# Nanobody design against a dinitrogenase iron-molybdenum cofactor biosynthesis domain-containing protein

Target sequence: MKRIALSTFNNRISSRLDSADEIQILTLKDKLVKKTETIRIIPSSPLDKIQQILELNPDVLICGGLTQLCDSKLKNSKINVIPWVKGNTEEVLKEFIEGRLSETELTSEKIN

Starting nanobody, numbered sequentially along the chain: QVQLVESGGGLVQPGGSLRLSCAASGFTSFLQAMGWYRQAPGKQRELVARFLMWGGITYADSVKGRFTISGDNAKNTVYLQMNSLKPEDTAVYYCNAELFSLNSDGDPKDYWGQGTQVTVSS

All structures and outcomes here are computed predictions, with no laboratory measurement behind them.

## Mutant 1

What does Pro108Asp do to the starting nanobody, the first baseline?

Result: It scores far below the baseline and is dropped. Pro108 in CDR3 rests against target Lys34, whereas the mutant has no reliable pose. Aspartate could in principle pair with lysine, so proline's ring or its stiffening of the loop probably matters more than charge.

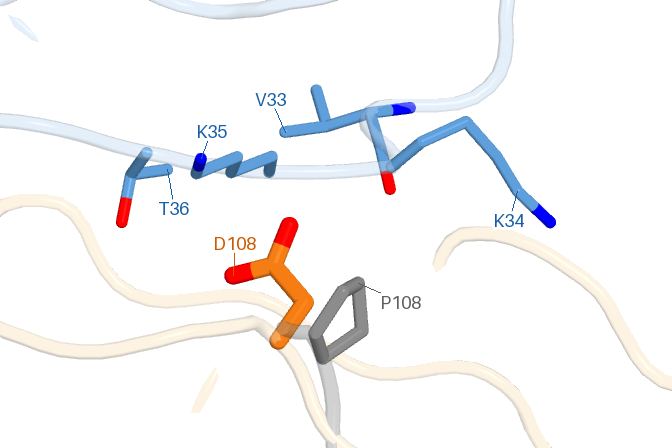
Pro108Asp near target Val33, Lys34, Lys35 and Thr36, with the old side chain gray, the new one orange and target residues blue. Throughout, dashed lines are the polar contacts of just the one model drawn; the text counts only contacts that most of the models share.

## Mutant 2

How do Phe100Ile and Pro108Val fare together?

Result: The pair is predicted to be harmful and is discarded. In the baseline, CDR3's Phe100 lies against target Leu26, Val33, Thr36 and Leu93. Both replacements are hydrophobic, yet the mutant cannot be placed with confidence. Either change could be responsible.

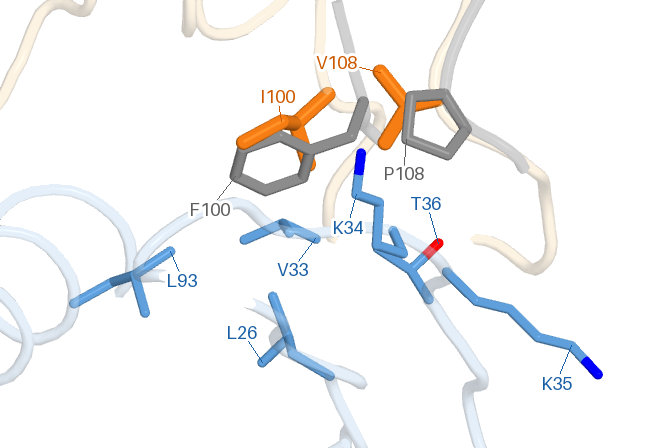
Phe100Ile and Pro108Val beside target Leu26, Val33, Lys34, Thr36 and Leu93.

## Mutant 3

What happens when Ser29Gly accompanies Pro108Asp?

Result: This mutant falls far below the baseline and is set aside. Ser29 in CDR1 has no lasting contact to lose, and the pose is again uncertain. Pro108Asp alone did similar damage, so it is the likely cause.

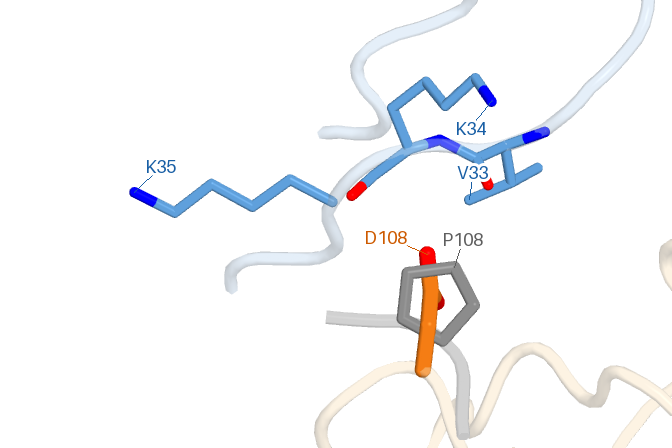
Pro108Asp, overlaid on the baseline pose, near target Val33, Lys34 and Lys35.

## Mutant 4

What is the effect of Arg50Phe with Trp54Arg in CDR2?

Result: The combination is predicted to be very harmful and is not kept. Arg50 only grazes target Leu32, while Trp54 covers Lys94, Ile97 and Glu98 on a target helix. No dependable pose emerges. Losing that broad aromatic face is a plausible cause, though the changes are not separated.

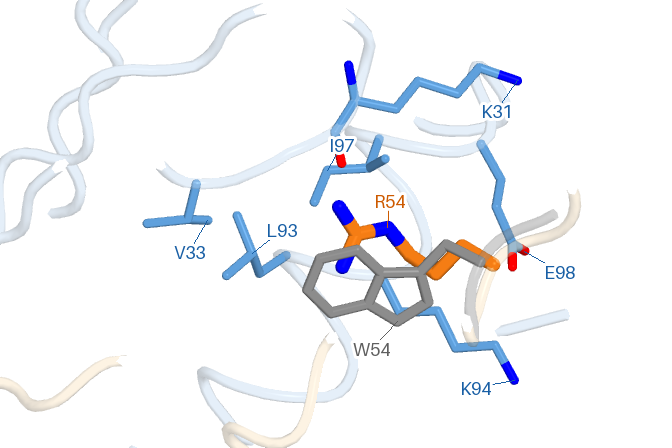
Trp54Arg, overlaid on the baseline pose, near target Lys94, Ile97 and Glu98.

## Mutant 5

How does Ser29Gly do by itself?

Result: It is predicted to be harmless, but brings no gain, so the baseline stays. Neither serine nor glycine holds a steady contact with the target, which may explain the tolerance. Elsewhere, binder Asp105 comes to rest against target Glu37.

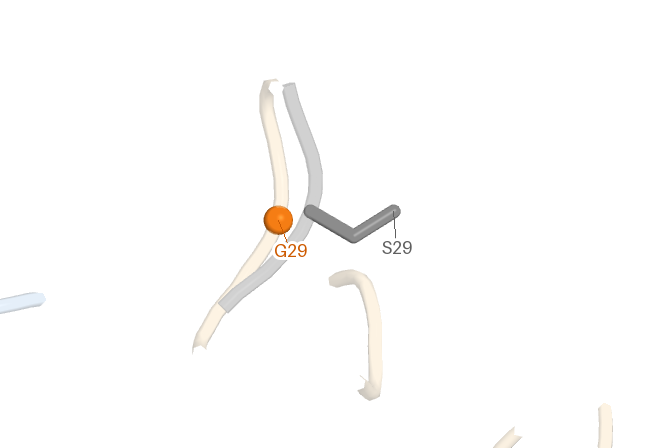
Ser29Gly, with no target residue close enough to be drawn.

## Mutant 6

What follows from Glu98Val and Gly106Leu in the binder's CDR3?

Result: The mutant scores below the baseline and is dropped. Binder Glu98 only brushes target Val33, but Gly106 forms a backbone-to-backbone hydrogen bond with target Thr36. The new pose is uncertain. Leucine may disfavor a loop shape that glycine permits, although Glu98Val could also contribute.

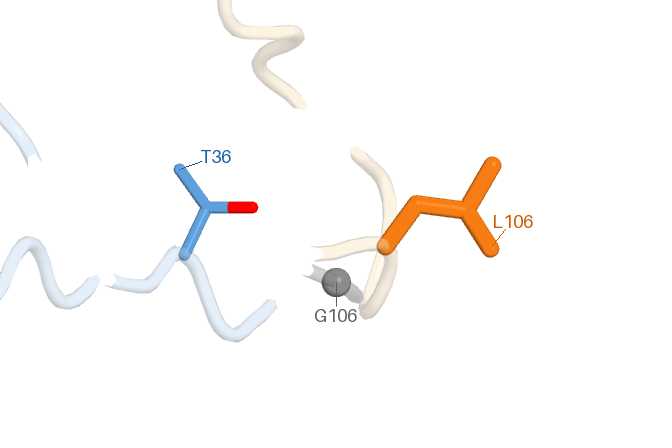
Gly106Leu beside target Thr36.

## Mutant 7

Does Leu102Ile in CDR3 make a difference?

Result: It scores about level with the baseline and is not adopted. Leucine touches target Leu26 and Thr89; isoleucine keeps Thr89 and trades Leu26 for Gln24. The two side chains share size and hydrophobicity, so the exchange appears roughly even.

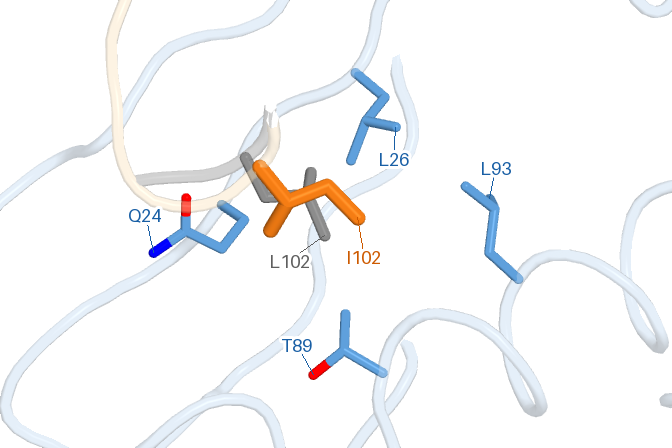
Leu102Ile among target Gln24, Leu26, Thr89 and Leu93.

## Mutant 8

Where do Phe30Leu and Trp54Arg leave the design?

Result: Far below the baseline, which is retained. Phe30 in CDR1 leans on target Glu90, so this mutant removes two aromatic residues that face the same helix, and its placement is unreliable. Both mutants carrying Trp54Arg fare badly, which casts suspicion on that change without isolating it.

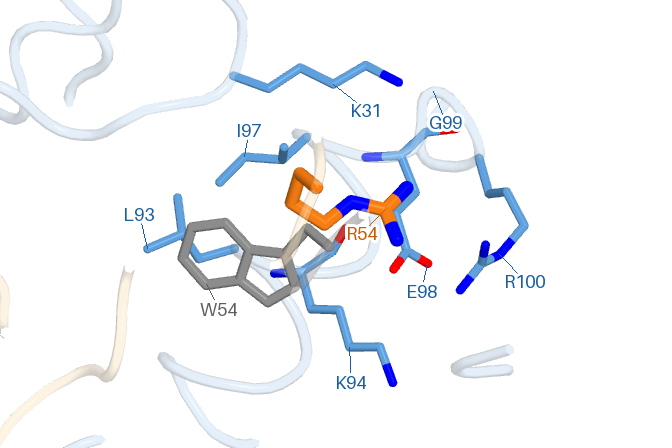
Trp54Arg, overlaid on the baseline pose, near target Leu93, Lys94, Ile97 and Glu98.

## Mutant 9

How does the design respond to Phe100Lys with Pro108Ser?

Result: The pair is predicted to be strongly harmful and is discarded. With no trustworthy pose, the reasons are inferred from the baseline: lysine would bring a charge toward target Leu26, Val33 and Leu93, while serine removes the proline ring beside target Lys34. Either could be costly.

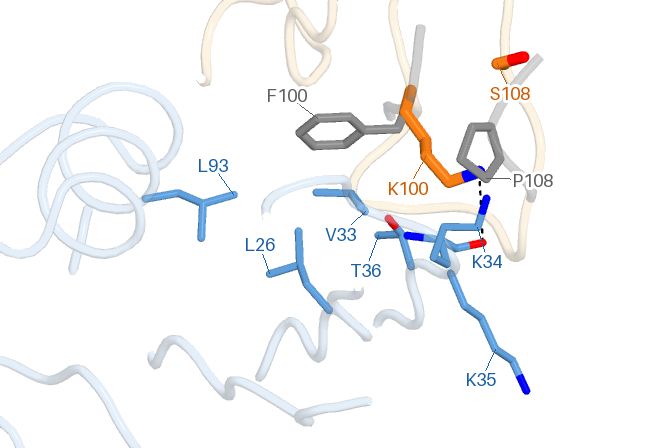
Phe100Lys and Pro108Ser near target Leu26, Val33, Lys34, Thr36 and Leu93.

## Mutant 10

What do Phe30Tyr and Gln32His do in CDR1?

Result: Together they score far below the baseline and are left behind. Binder Gln32 sits against target Leu32 and Val33 and hydrogen-bonds to the Val33 backbone. Histidine may be unable to reproduce that bond, or tyrosine's hydroxyl may fit poorly near target Glu90. The mutant's pose is too uncertain to tell.

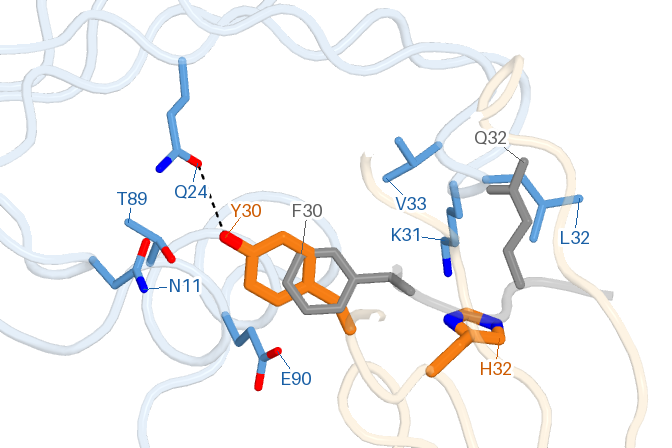
Phe30Tyr and Gln32His near target Leu32, Val33, Thr89 and Glu90.

## Mutant 11

What comes of combining Phe100Ile with Leu102Ile?

Result: The mutant scores above the baseline and replaces it. Ile100 keeps target Val33 and Thr36 but gives up Leu26 and Leu93. Ile102 now meets both of those leucines and Glu90, leaving Thr89. Binder Asn103 gains a hydrogen bond to target Thr89, packs against Asn11, and loses its Asn11 hydrogen bond and its backbone bond to Gln24.

The smaller residue at 100 seems to make room for Ile102 on the hydrophobic patch. Leu102Ile alone was neutral, but Phe100Ile is untested alone, so the gain may need both. This also makes Pro108Val the likelier problem in mutant 2.

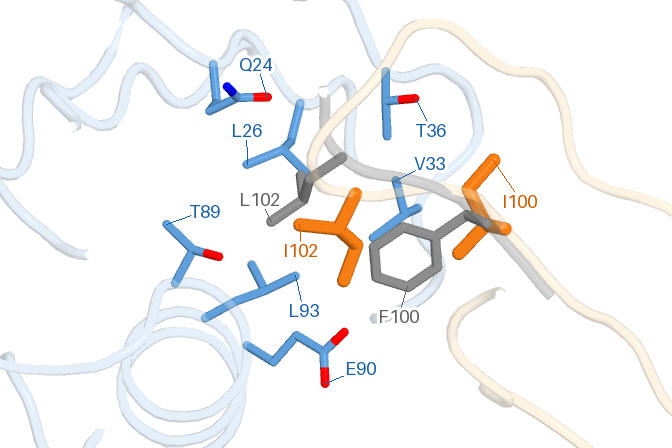
Phe100Ile and Leu102Ile among target Leu26, Val33, Thr36, Thr89, Glu90 and Leu93.

## Mutant 12

What does Asp107Tyr in CDR3 do?

Result: It is predicted to be helpful and joins the baseline. Aspartate makes only glancing contact with target Lys34 and Lys35, whereas tyrosine lies against Lys35 and hydrogen-bonds to it. An aromatic ring can cover the hydrocarbon stem of lysine, which probably suits this spot better than a short acidic group.

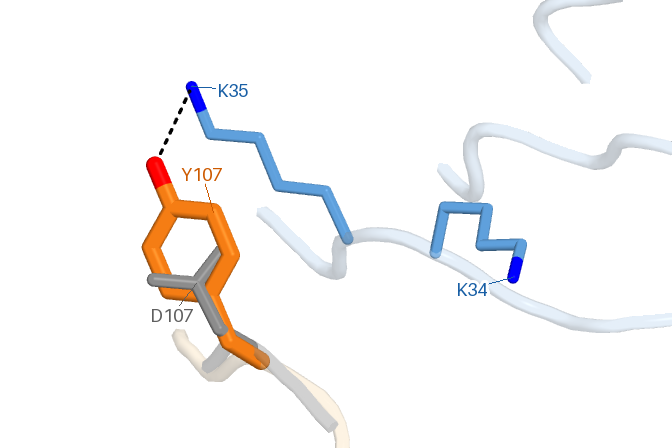
Asp107Tyr beside target Lys34 and Lys35.

## Mutant 13

How do Ser29Gly and Trp54Tyr fare as a pair?

Result: They score above the baseline, and both are carried forward. Position 29 only skims target Glu90 before and after. Tyr54 keeps target Lys94 and Glu98 but lets go of Ile97, so added contact does not explain the gain. Ser29Gly was neutral on the starting design, which points tentatively to tyrosine, whose smaller, polar-tipped ring may suit these charged neighbors.

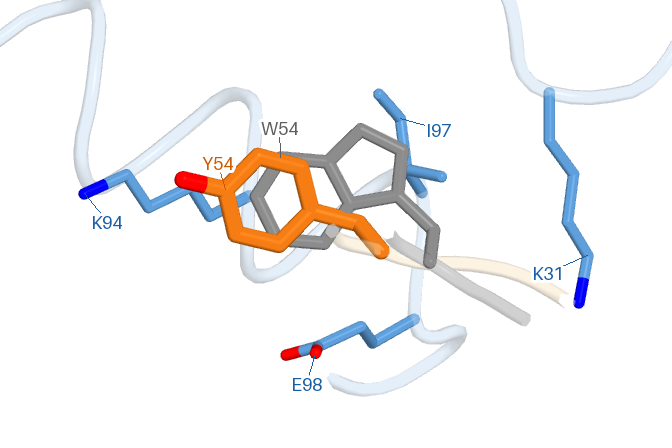
Trp54Tyr near target Lys31, Lys94, Ile97 and Glu98.

## Mutant 14

What is the outcome of Gly29Tyr with Gln32Met?

Result: The changes are predicted to be very harmful and are not kept. No convincing pose is found. Methionine lacks the amide with which binder Gln32 can bond to the target's Val33 backbone, and tyrosine adds bulk near target Glu90. Both replacements of Gln32 accompany large drops, though neither is tested alone.

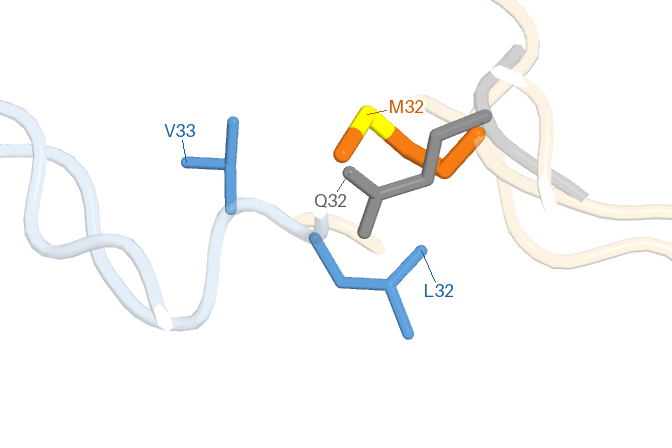
Gln32Met, overlaid on the baseline pose, beside target Leu32 and Val33.

## Mutant 15

What happens with Asn103Arg and Asp105Ser in CDR3?

Result: The mutant roughly matches the baseline, which stands. In this baseline, Asn103 touches and hydrogen-bonds to both target Asn11 and Thr89; arginine keeps only Asn11. Ser105 preserves the bond to the target's Thr38 backbone. Binder Ile100, Ser104 and Gly106 lose packing or backbone bonds with target Thr36, and the contacts do not explain why this costs so little.

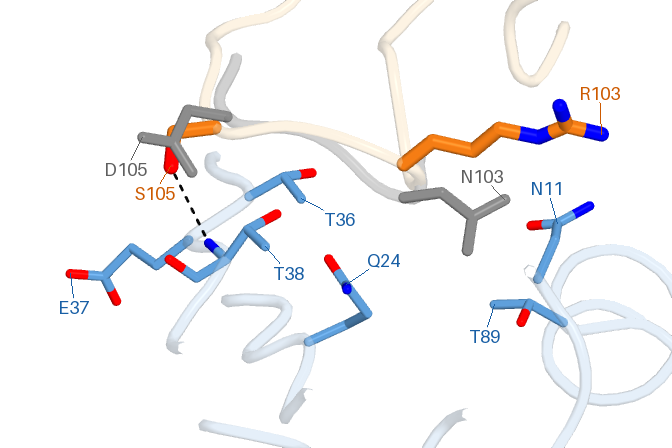
Asn103Arg and Asp105Ser near target Asn11, Gln24, Thr36, Thr38 and Thr89.

## Mutant 16

How do Gly29Thr and Asn103Gly compare with the baseline?

Result: They are predicted to be harmless, with no gain, and are not adopted. Thr29, like glycine, hardly reaches target Glu90. Gly103 gives up target Asn11 and Thr89 but forms a backbone hydrogen bond to Gln24. Together with mutant 15, this suggests the asparagine side chain is dispensable.

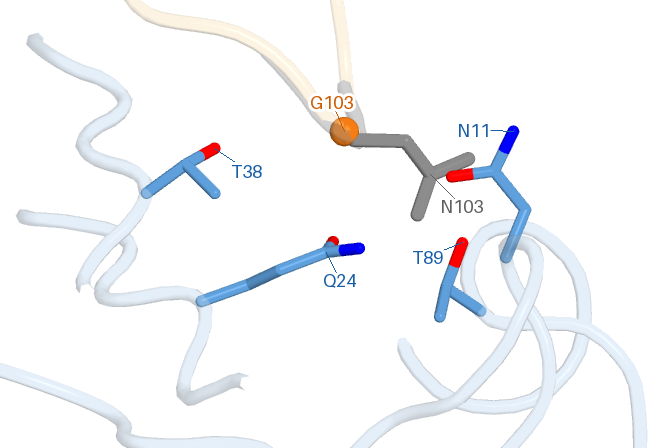
Asn103Gly near target Asn11, Gln24, Thr38 and Thr89.

## The best design

Mutant 13 is the best overall. It carries Ser29Gly, Trp54Tyr, Phe100Ile, Leu102Ile and Asp107Tyr, scores far above the starting nanobody, and has a confidently predicted interface.

Final sequence: QVQLVESGGGLVQPGGSLRLSCAASGFTGFLQAMGWYRQAPGKQRELVARFLMYGGITYADSVKGRFTISGDNAKNTVYLQMNSLKPEDTAVYYCNAELISINSDGYPKDYWGQGTQVTVSS

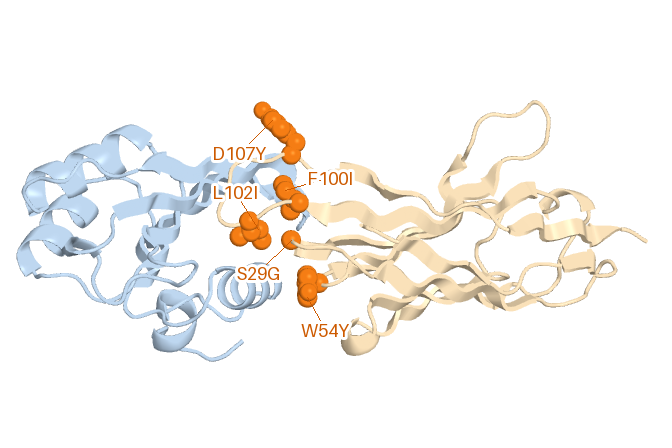
The whole final complex, with the target pale blue, the binder pale orange and side chains that differ from the start as orange spheres.

## What this target wants from a binder

The predictions favor a binder that spans the target's strand from Leu32 to Thr38 and its helix from Thr89 to Glu98.

Along the strand, they favor binder Gln32 bonding to the Val33 backbone, tyrosine at 107 against Lys35, and proline at 108 against Lys34. The backbone of binder Ser101, Ser104 and Gly106 bonds to target Thr36, while binder Ser104 and Asp105 bond to Thr38.

Between strand and helix, the favored side chains are branched and hydrophobic: isoleucine at 100 on target Val33, Lys35 and Thr36, paired with isoleucine at 102 on Leu93. On the helix they are aromatic, with binder Phe30 covering Glu90, Leu93, Lys94 and Ile97, and Tyr54 covering Lys94 and Glu98. Binder Leu52 adds contact with target Leu32.

There appears to be latitude at binder positions 103 and 105, and for small residues at 29. The clearest change to avoid is Pro108Asp, and every other replacement of that proline also appears in a poorer mutant. On evidence from paired changes only, the predictions also discourage replacing Phe30 or Gln32, placing a positive charge at 54 or 100, and adding bulk at 106.